User: A methionine on one of the target's loops lies against both helices of this minibinder. The target is a nuclear transport factor 2 family protein from Actinomycetota.

Target: MAEPEIERLLARYCQRCDDGDWEAFAELFAVDARFVVMGRTSEGRAAIRAFLEGSMPPERRGKHLIAQSDVEVDASGDTAFAVTDFTFVAKVDGGYAITSAGRYHDDLRRDAGGEWRFARREIRFL

Starting binder: SDDEDYETILKMLTVQDDIAKNPELRKKYGKDMNELMRRIERLAEELEEEDDEEDKERKEYELQRLKREFFKLKKSVKEILEELKKQ

This is the structural model for those sequences.
Amino acid sequence: MAEPEIERLLARYCQRCDDGDWEAFAELFAVDARFVVMGRTSEGRAAIRAFLEGSMPPERRGKHLIAQSDVEVDASGDTAFAVTDFTFVAKVDGGYAITSAGRYHDDLRRDAGGEWRFARREIRFL
Amino acid sequence: SDDEDYETILKMLTVQDDIAKNPELRKKYGKDMNELMRRIERLAEELEEEDDEEDKERKEYELQRLKREFFKLKKSVKEILEELKKQ
């Protein structure tokens, strides 16, 4: 069953990014994955890690929170599409603030070992 | 260039974060910043699919105009943040 494994992948993206666990974060992506934000494409694990790491220095730490994903697994069982709403919460003086919100558009692929990975993630801001 | 686009996007994300974290900046610039990011995002997507050279030139000109608007906004936000630190 693909959907629980896909939900785990989506959650791990948030947690590994938030924790700055960049080696484990990069493993969530296929080796040829693409990451699209503001019209710019990062290709491959190294470029995707470099962009996310550069966008999330320690002083901008927070939590990526996702809603339940709308997942459609293809008839093959080896590819899927997911649409997920997100918010980012940061610490501020005296509390927390939502600093961004948007939608992830994901193409997902199951590798030969049975592991689900991002083939493509596009961020669209609210 | 690709390196220039990378750095501009990182700056936009940083300024968005700065605005959202400060109630005064959020009230004054939040709507404009979010709209500017959406317009830049959409125009960049259109440029990747555009085959007509006149439309490419027009859209590229508009994209650069929007980026200049961003840098003006960034300057205003930084000035206010620096003033707040003096208090």

How does the pair fit together?

Expert: That methionine is the target's Met38. The binder's first helix runs past it, from target Arg40 and Phe51 to Arg60 and Thr99, while the second reaches target Phe125 and Leu126. All structures and outcomes here are computed, and none is measured in an assay.

User: What does editing the binder with Lys21Glu+Met37Tyr+Glu41Leu do?

Expert: It gives a large predicted loss. Originally, binder Lys21 rests against target Val92 and Thr99, and binder Met37 and Glu41 flank target Met38. The mutant cannot be placed reliably, so its contacts offer no explanation.

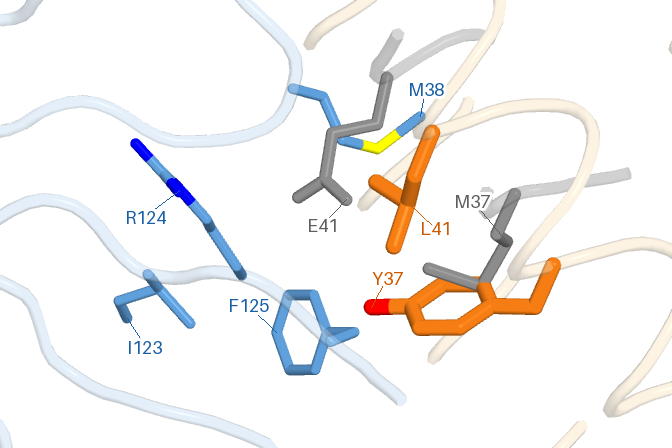
Glu41Leu and Met37Tyr near target Met38, Arg124 and Phe125, with old side chains gray, new ones orange and target residues blue. These views use one predicted model apiece and draw its polar contacts as dashes; only those that persist from model to model count as bonds in the text.

User: And Leu10Ala+Lys21Glu+Asn34Arg?

Expert: This is a much poorer predicted binder, again without a trustworthy placement. Alanine shortens a side chain that covered target Phe51, Gly54 and Ser55. Both mutants reverse the charge at binder position 21, a possible but unisolated cause.

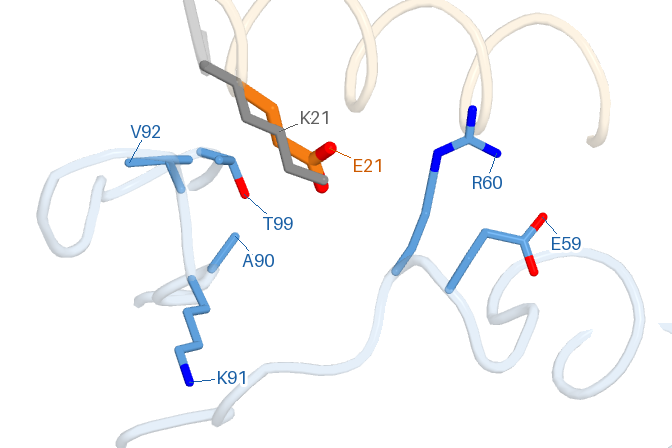
Lys21Glu near target Glu59, Val92 and Thr99.

User: What about Tyr6Leu+Leu13Phe?

Expert: It is a better predicted binder and becomes the running best. Binder Leu13 lay against target Phe125; the larger phenylalanine also reaches Met38, Phe51 and Ser55, plausibly filling a mostly hydrophobic hollow. Binder Leu6 stays against target Arg40 and Phe51 but gives up tyrosine's hydrogen bond to the target's Ala50 backbone.

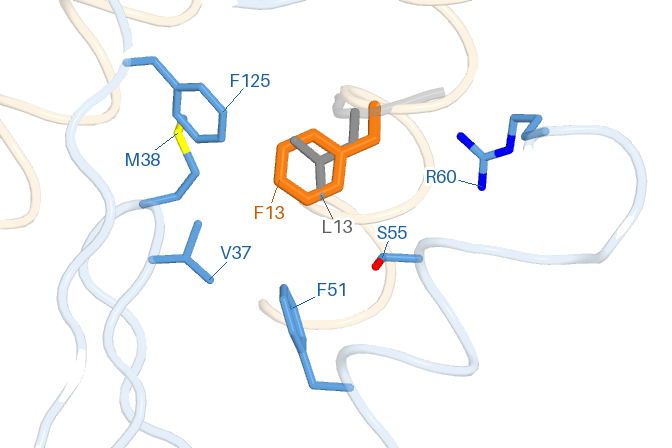
Leu13Phe among target Met38, Phe51, Ser55 and Phe125.

User: From there, Leu6Ile+Phe13Asn+Ile40Leu?

Expert: The calculation strongly disfavors it. Small, polar asparagine only grazes the hollow the ring occupied, which may be the main cost. However, binder Ile6 also loses target Arg40, and binder Leu40 draws away from target Met38.

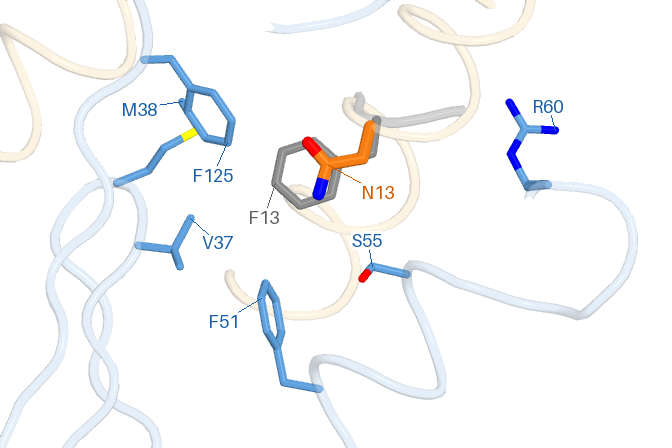
Phe13Asn among target Met38, Phe51 and Phe125.

User: How does Glu41Asp+Ala44Lys+Glu45Ile fare on the second helix?

Expert: It brings a predicted gain, and all three edits join the running best. Binder Lys44 packs along target Met38 and Gly39, which alanine scarcely reached, and hydrogen-bonds to the Met38 backbone. Binder Asp41 trades a backbone hydrogen bond with target Phe125 for one with Gly39. Binder Ile45 removes a negative charge near target Glu122, presumably easing repulsion. Any of these could contribute.

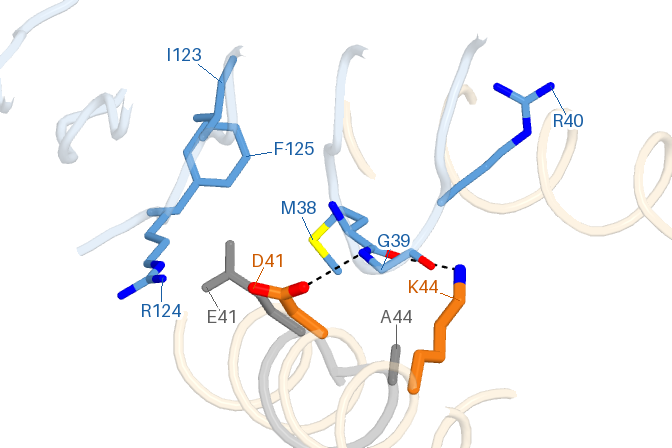
Glu41Asp and Ala44Lys near target Met38, Gly39 and Phe125.

User: What happens with Gln16Asn+Asp17Ser+Arg38Met?

Expert: This mutant is expected to be a far weaker binder. Binder Asn16 keeps glutamine's hydrogen bond to the target's Thr99 backbone. But serine at 17 removes an acid beside target Arg60, and methionine at binder position 38 loses arginine's contact with target Leu126.

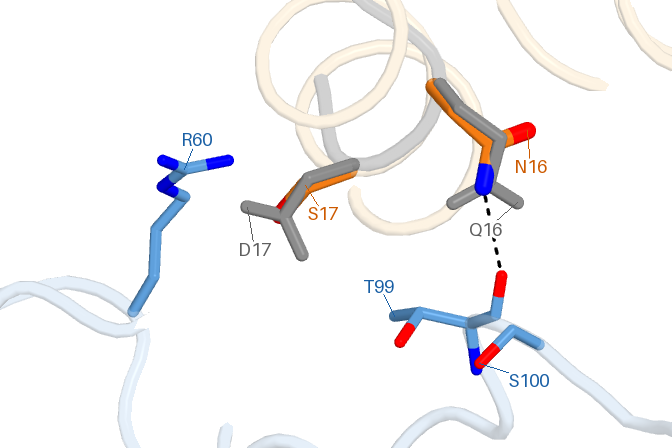
Gln16Asn and Asp17Ser near target Arg60 and Thr99.

User: And Asp2Asn+Leu10Ala+Arg38Met?

Expert: The predicted loss is large. The edits remove the charge paired with target Arg40, trim the leucine beside target Ser55 and replace the arginine against target Leu126. No dependable arrangement emerges to show which matters most.

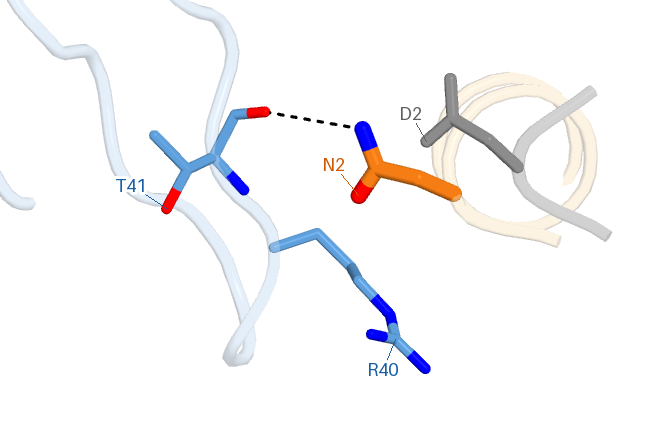
Asp2Asn near target Arg40 and Thr41.

User: What about Asn34Arg+Lys44Gly?

Expert: It is heavily disfavored by the calculation. Binder Arg34 reaches target Leu126, which asparagine only brushed, but glycine surrenders lysine's packing and hydrogen bond at target Met38. Glycine also tends to destabilize helices, though either edit could be responsible.

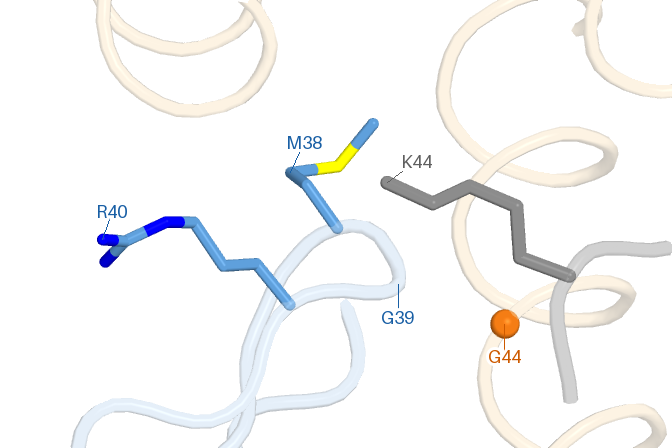
Lys44Gly beside target Met38, Gly39 and Arg40.

User: How about Phe13Trp+Lys21Thr+Asn34Gln?

Expert: That is a much poorer predicted binder. Tryptophan keeps most of phenylalanine's neighbors but loses target Met38, suggesting the bigger ring fits differently. Binder Thr21 retains target Val92 but not Thr99, and binder Gln34 finds no lasting partner.

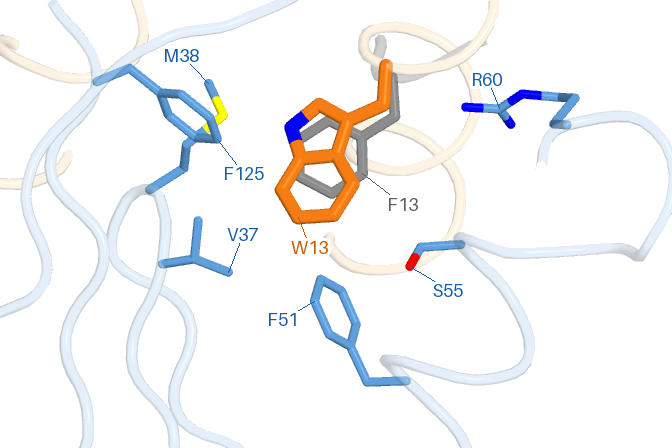
Phe13Trp among target Val37, Met38, Phe51 and Phe125.

User: What does Asp2Glu+Asp5His+Ile9Val do?

Expert: It produces a large predicted loss. Binder Glu2 keeps the charge but loses the salt bridge to target Arg40, and the shorter Val9 no longer reaches that arginine. Binder His5 gains a hydrogen bond to the target's Met38 backbone, while binder Lys44 loses its own.

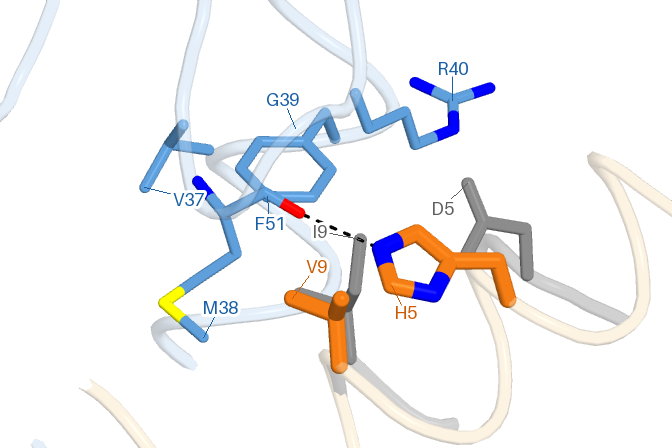
Ile9Val and Asp5His near target Met38, Arg40 and Phe51.

User: And Gln16Asn+Met37Phe?

Expert: It is expected to be a weaker binder. The hydrogen bond to target Thr99 survives, and binder Phe37 adds target Phe125 to its Met38 contact. Yet binder Arg38, Asp41 and Lys44 all lose contacts, so the ring may displace the second helix.

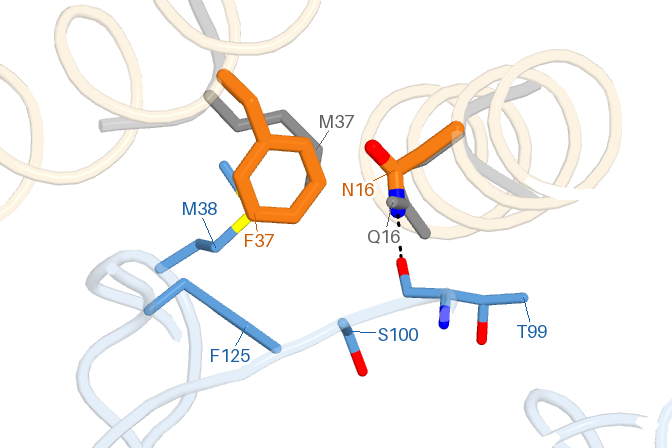
Met37Phe and Gln16Asn with target Met38, Thr99 and Phe125.

User: What comes of Leu6Thr+Ile9Thr+Ala20Ile?

Expert: The calculation disfavors it by a wide margin. Binder Thr6 hydrogen-bonds to target Arg40, but both threonines put smaller, more polar groups against target Phe51, probably a poor exchange on a greasy surface. Binder Ile20 touches target Thr99, as alanine did.

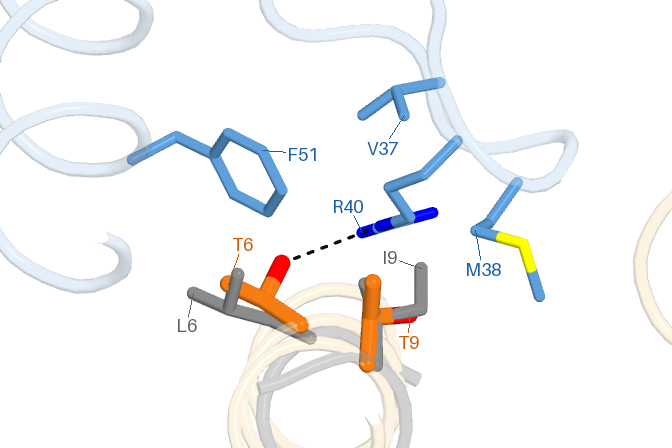
Ile9Thr and Leu6Thr near target Met38, Arg40 and Phe51.

User: And Leu6Arg+Leu10Tyr+Lys44Gly?

Expert: Predicted binding is about unchanged, and the running best stands. Binder Leu10 touched target Ser55; tyrosine also covers Phe51 and Gly54 and hydrogen-bonds to the Phe51 backbone. That may offset placing binder Arg6 beside the positive target Arg40 and losing lysine's hold on target Met38. Binder Lys44 is thus replaceable in some settings.

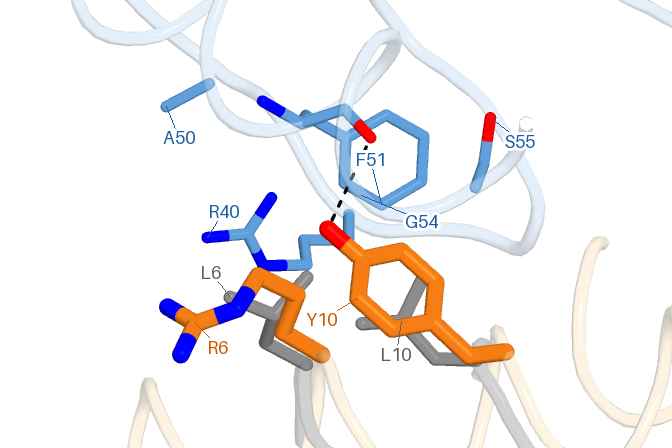
Leu10Tyr and Leu6Arg near target Arg40, Phe51, Gly54 and Ser55.

User: What about Asp5Trp+Leu10Phe+Asp17Arg?

Expert: This is a far poorer predicted binder. Binder Trp5 gains target Met38, and binder Phe10 spreads much as tyrosine did, but binder Phe13 and Met37 both lose that methionine. Binder Arg17 hydrogen-bonds to the target's Ser55 backbone, yet its positive charge beside target Arg60 may be costly.

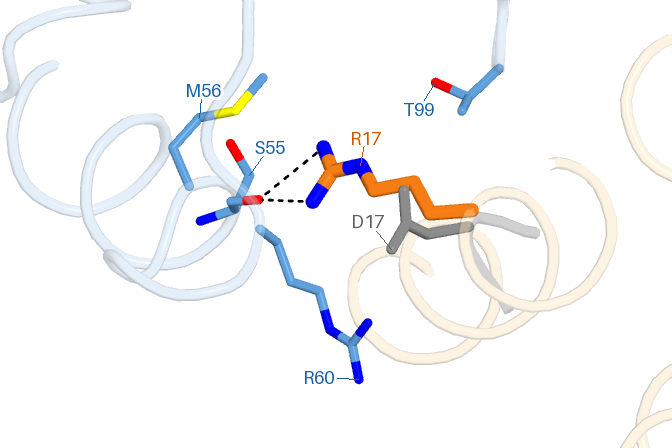
Asp17Arg near target Ser55, Met56 and Arg60.

User: How does Leu10Val+Asp17Ala+Met37Leu compare?

Expert: It shows a steep predicted loss. Binder Val10 touches target Gly54 instead of Ser55, alanine at 17 leaves target Arg60, and binder Leu37 hardly reaches target Met38. Binder Phe13 also loses target Phe51 and Ser55, suggesting a looser fit overall.

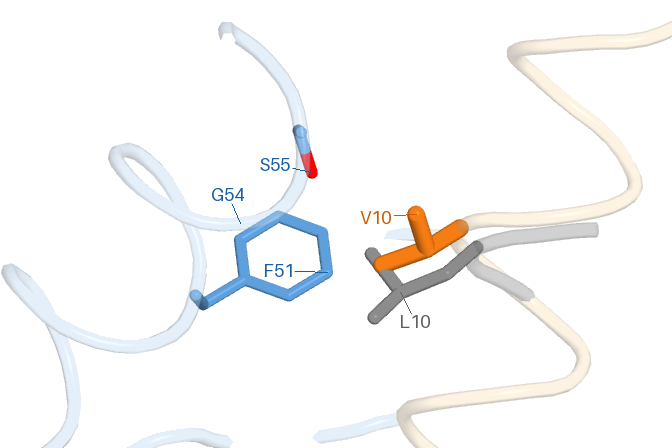
Leu10Val beside target Phe51, Gly54 and Ser55.

User: And Asp2Asn+Thr14Ala?

Expert: The calculation disfavors it. Neutral asparagine cannot form the salt bridge to target Arg40, and alanine lacks the hydroxyl that hydrogen-bonded to target Arg60. Both arginines lose a polar partner, so the cost cannot be assigned to either edit.

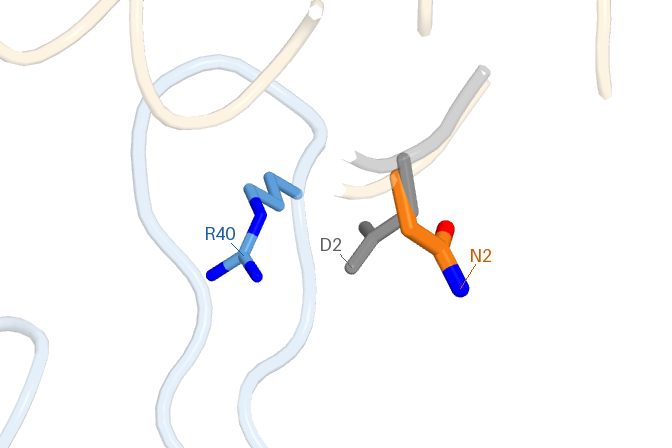
Asp2Asn beside target Arg40.

User: What does Asp5Gln+Leu10Thr give?

Expert: It is expected to be a much weaker binder. Binder position 5 remains at the fringe of target Arg40, though the neighboring Asp2 salt bridge disappears. Binder Thr10 only skims target Ser55, and binder Phe13 again loses target Phe51 and Ser55. Bulk at position 10 may help seat that ring.

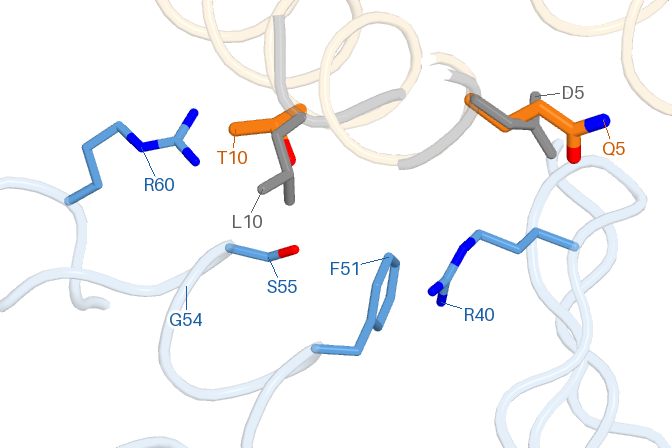
Leu10Thr and Asp5Gln with target Arg40, Phe51 and Ser55.

User: Which design is best overall?

Expert: The one carrying Tyr6Leu+Leu13Phe+Glu41Asp+Ala44Lys+Glu45Ile. It is a better predicted binder than the start, with a confidently modelled interface.

Final binder: SDDEDLETILKMFTVQDDIAKNPELRKKYGKDMNELMRRIDRLKIELEEEDDEEDKERKEYELQRLKREFFKLKKSVKEILEELKKQ

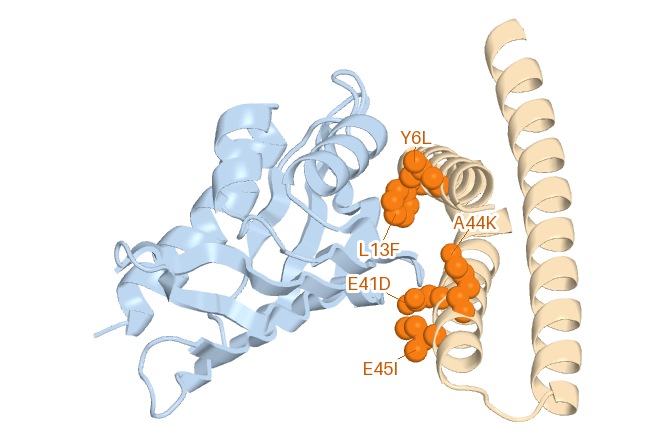
The whole final complex, with the target pale blue, the binder pale orange and side chains that differ from the start as orange spheres.

User: What does this target want from a binder?

Expert: The predictions favor a hydrophobic core against target Met38, Phe51 and Phe125. Binder Phe13 sits at its center, supported by Leu6, Ile9, Met12, Met37 and Ile40, with leucine or possibly tyrosine at 10.

Around that core, they favor binder Asp2 for target Arg40, Thr14 and Asp17 for target Arg60, Lys21 against target Val92 and Thr99, and Arg38 against target Leu126. Binder Asp41 and Lys44 supply hydrogen bonds to the target's Met38 loop, with an uncharged residue at 45 near target Glu122.

They disfavor mutants with small side chains at binder positions 9 or 10, asparagine or tryptophan at 13, glutamate at 21, or no aspartate at 2 or 17. Since every edit comes with others, these preferences remain inferences from combinations.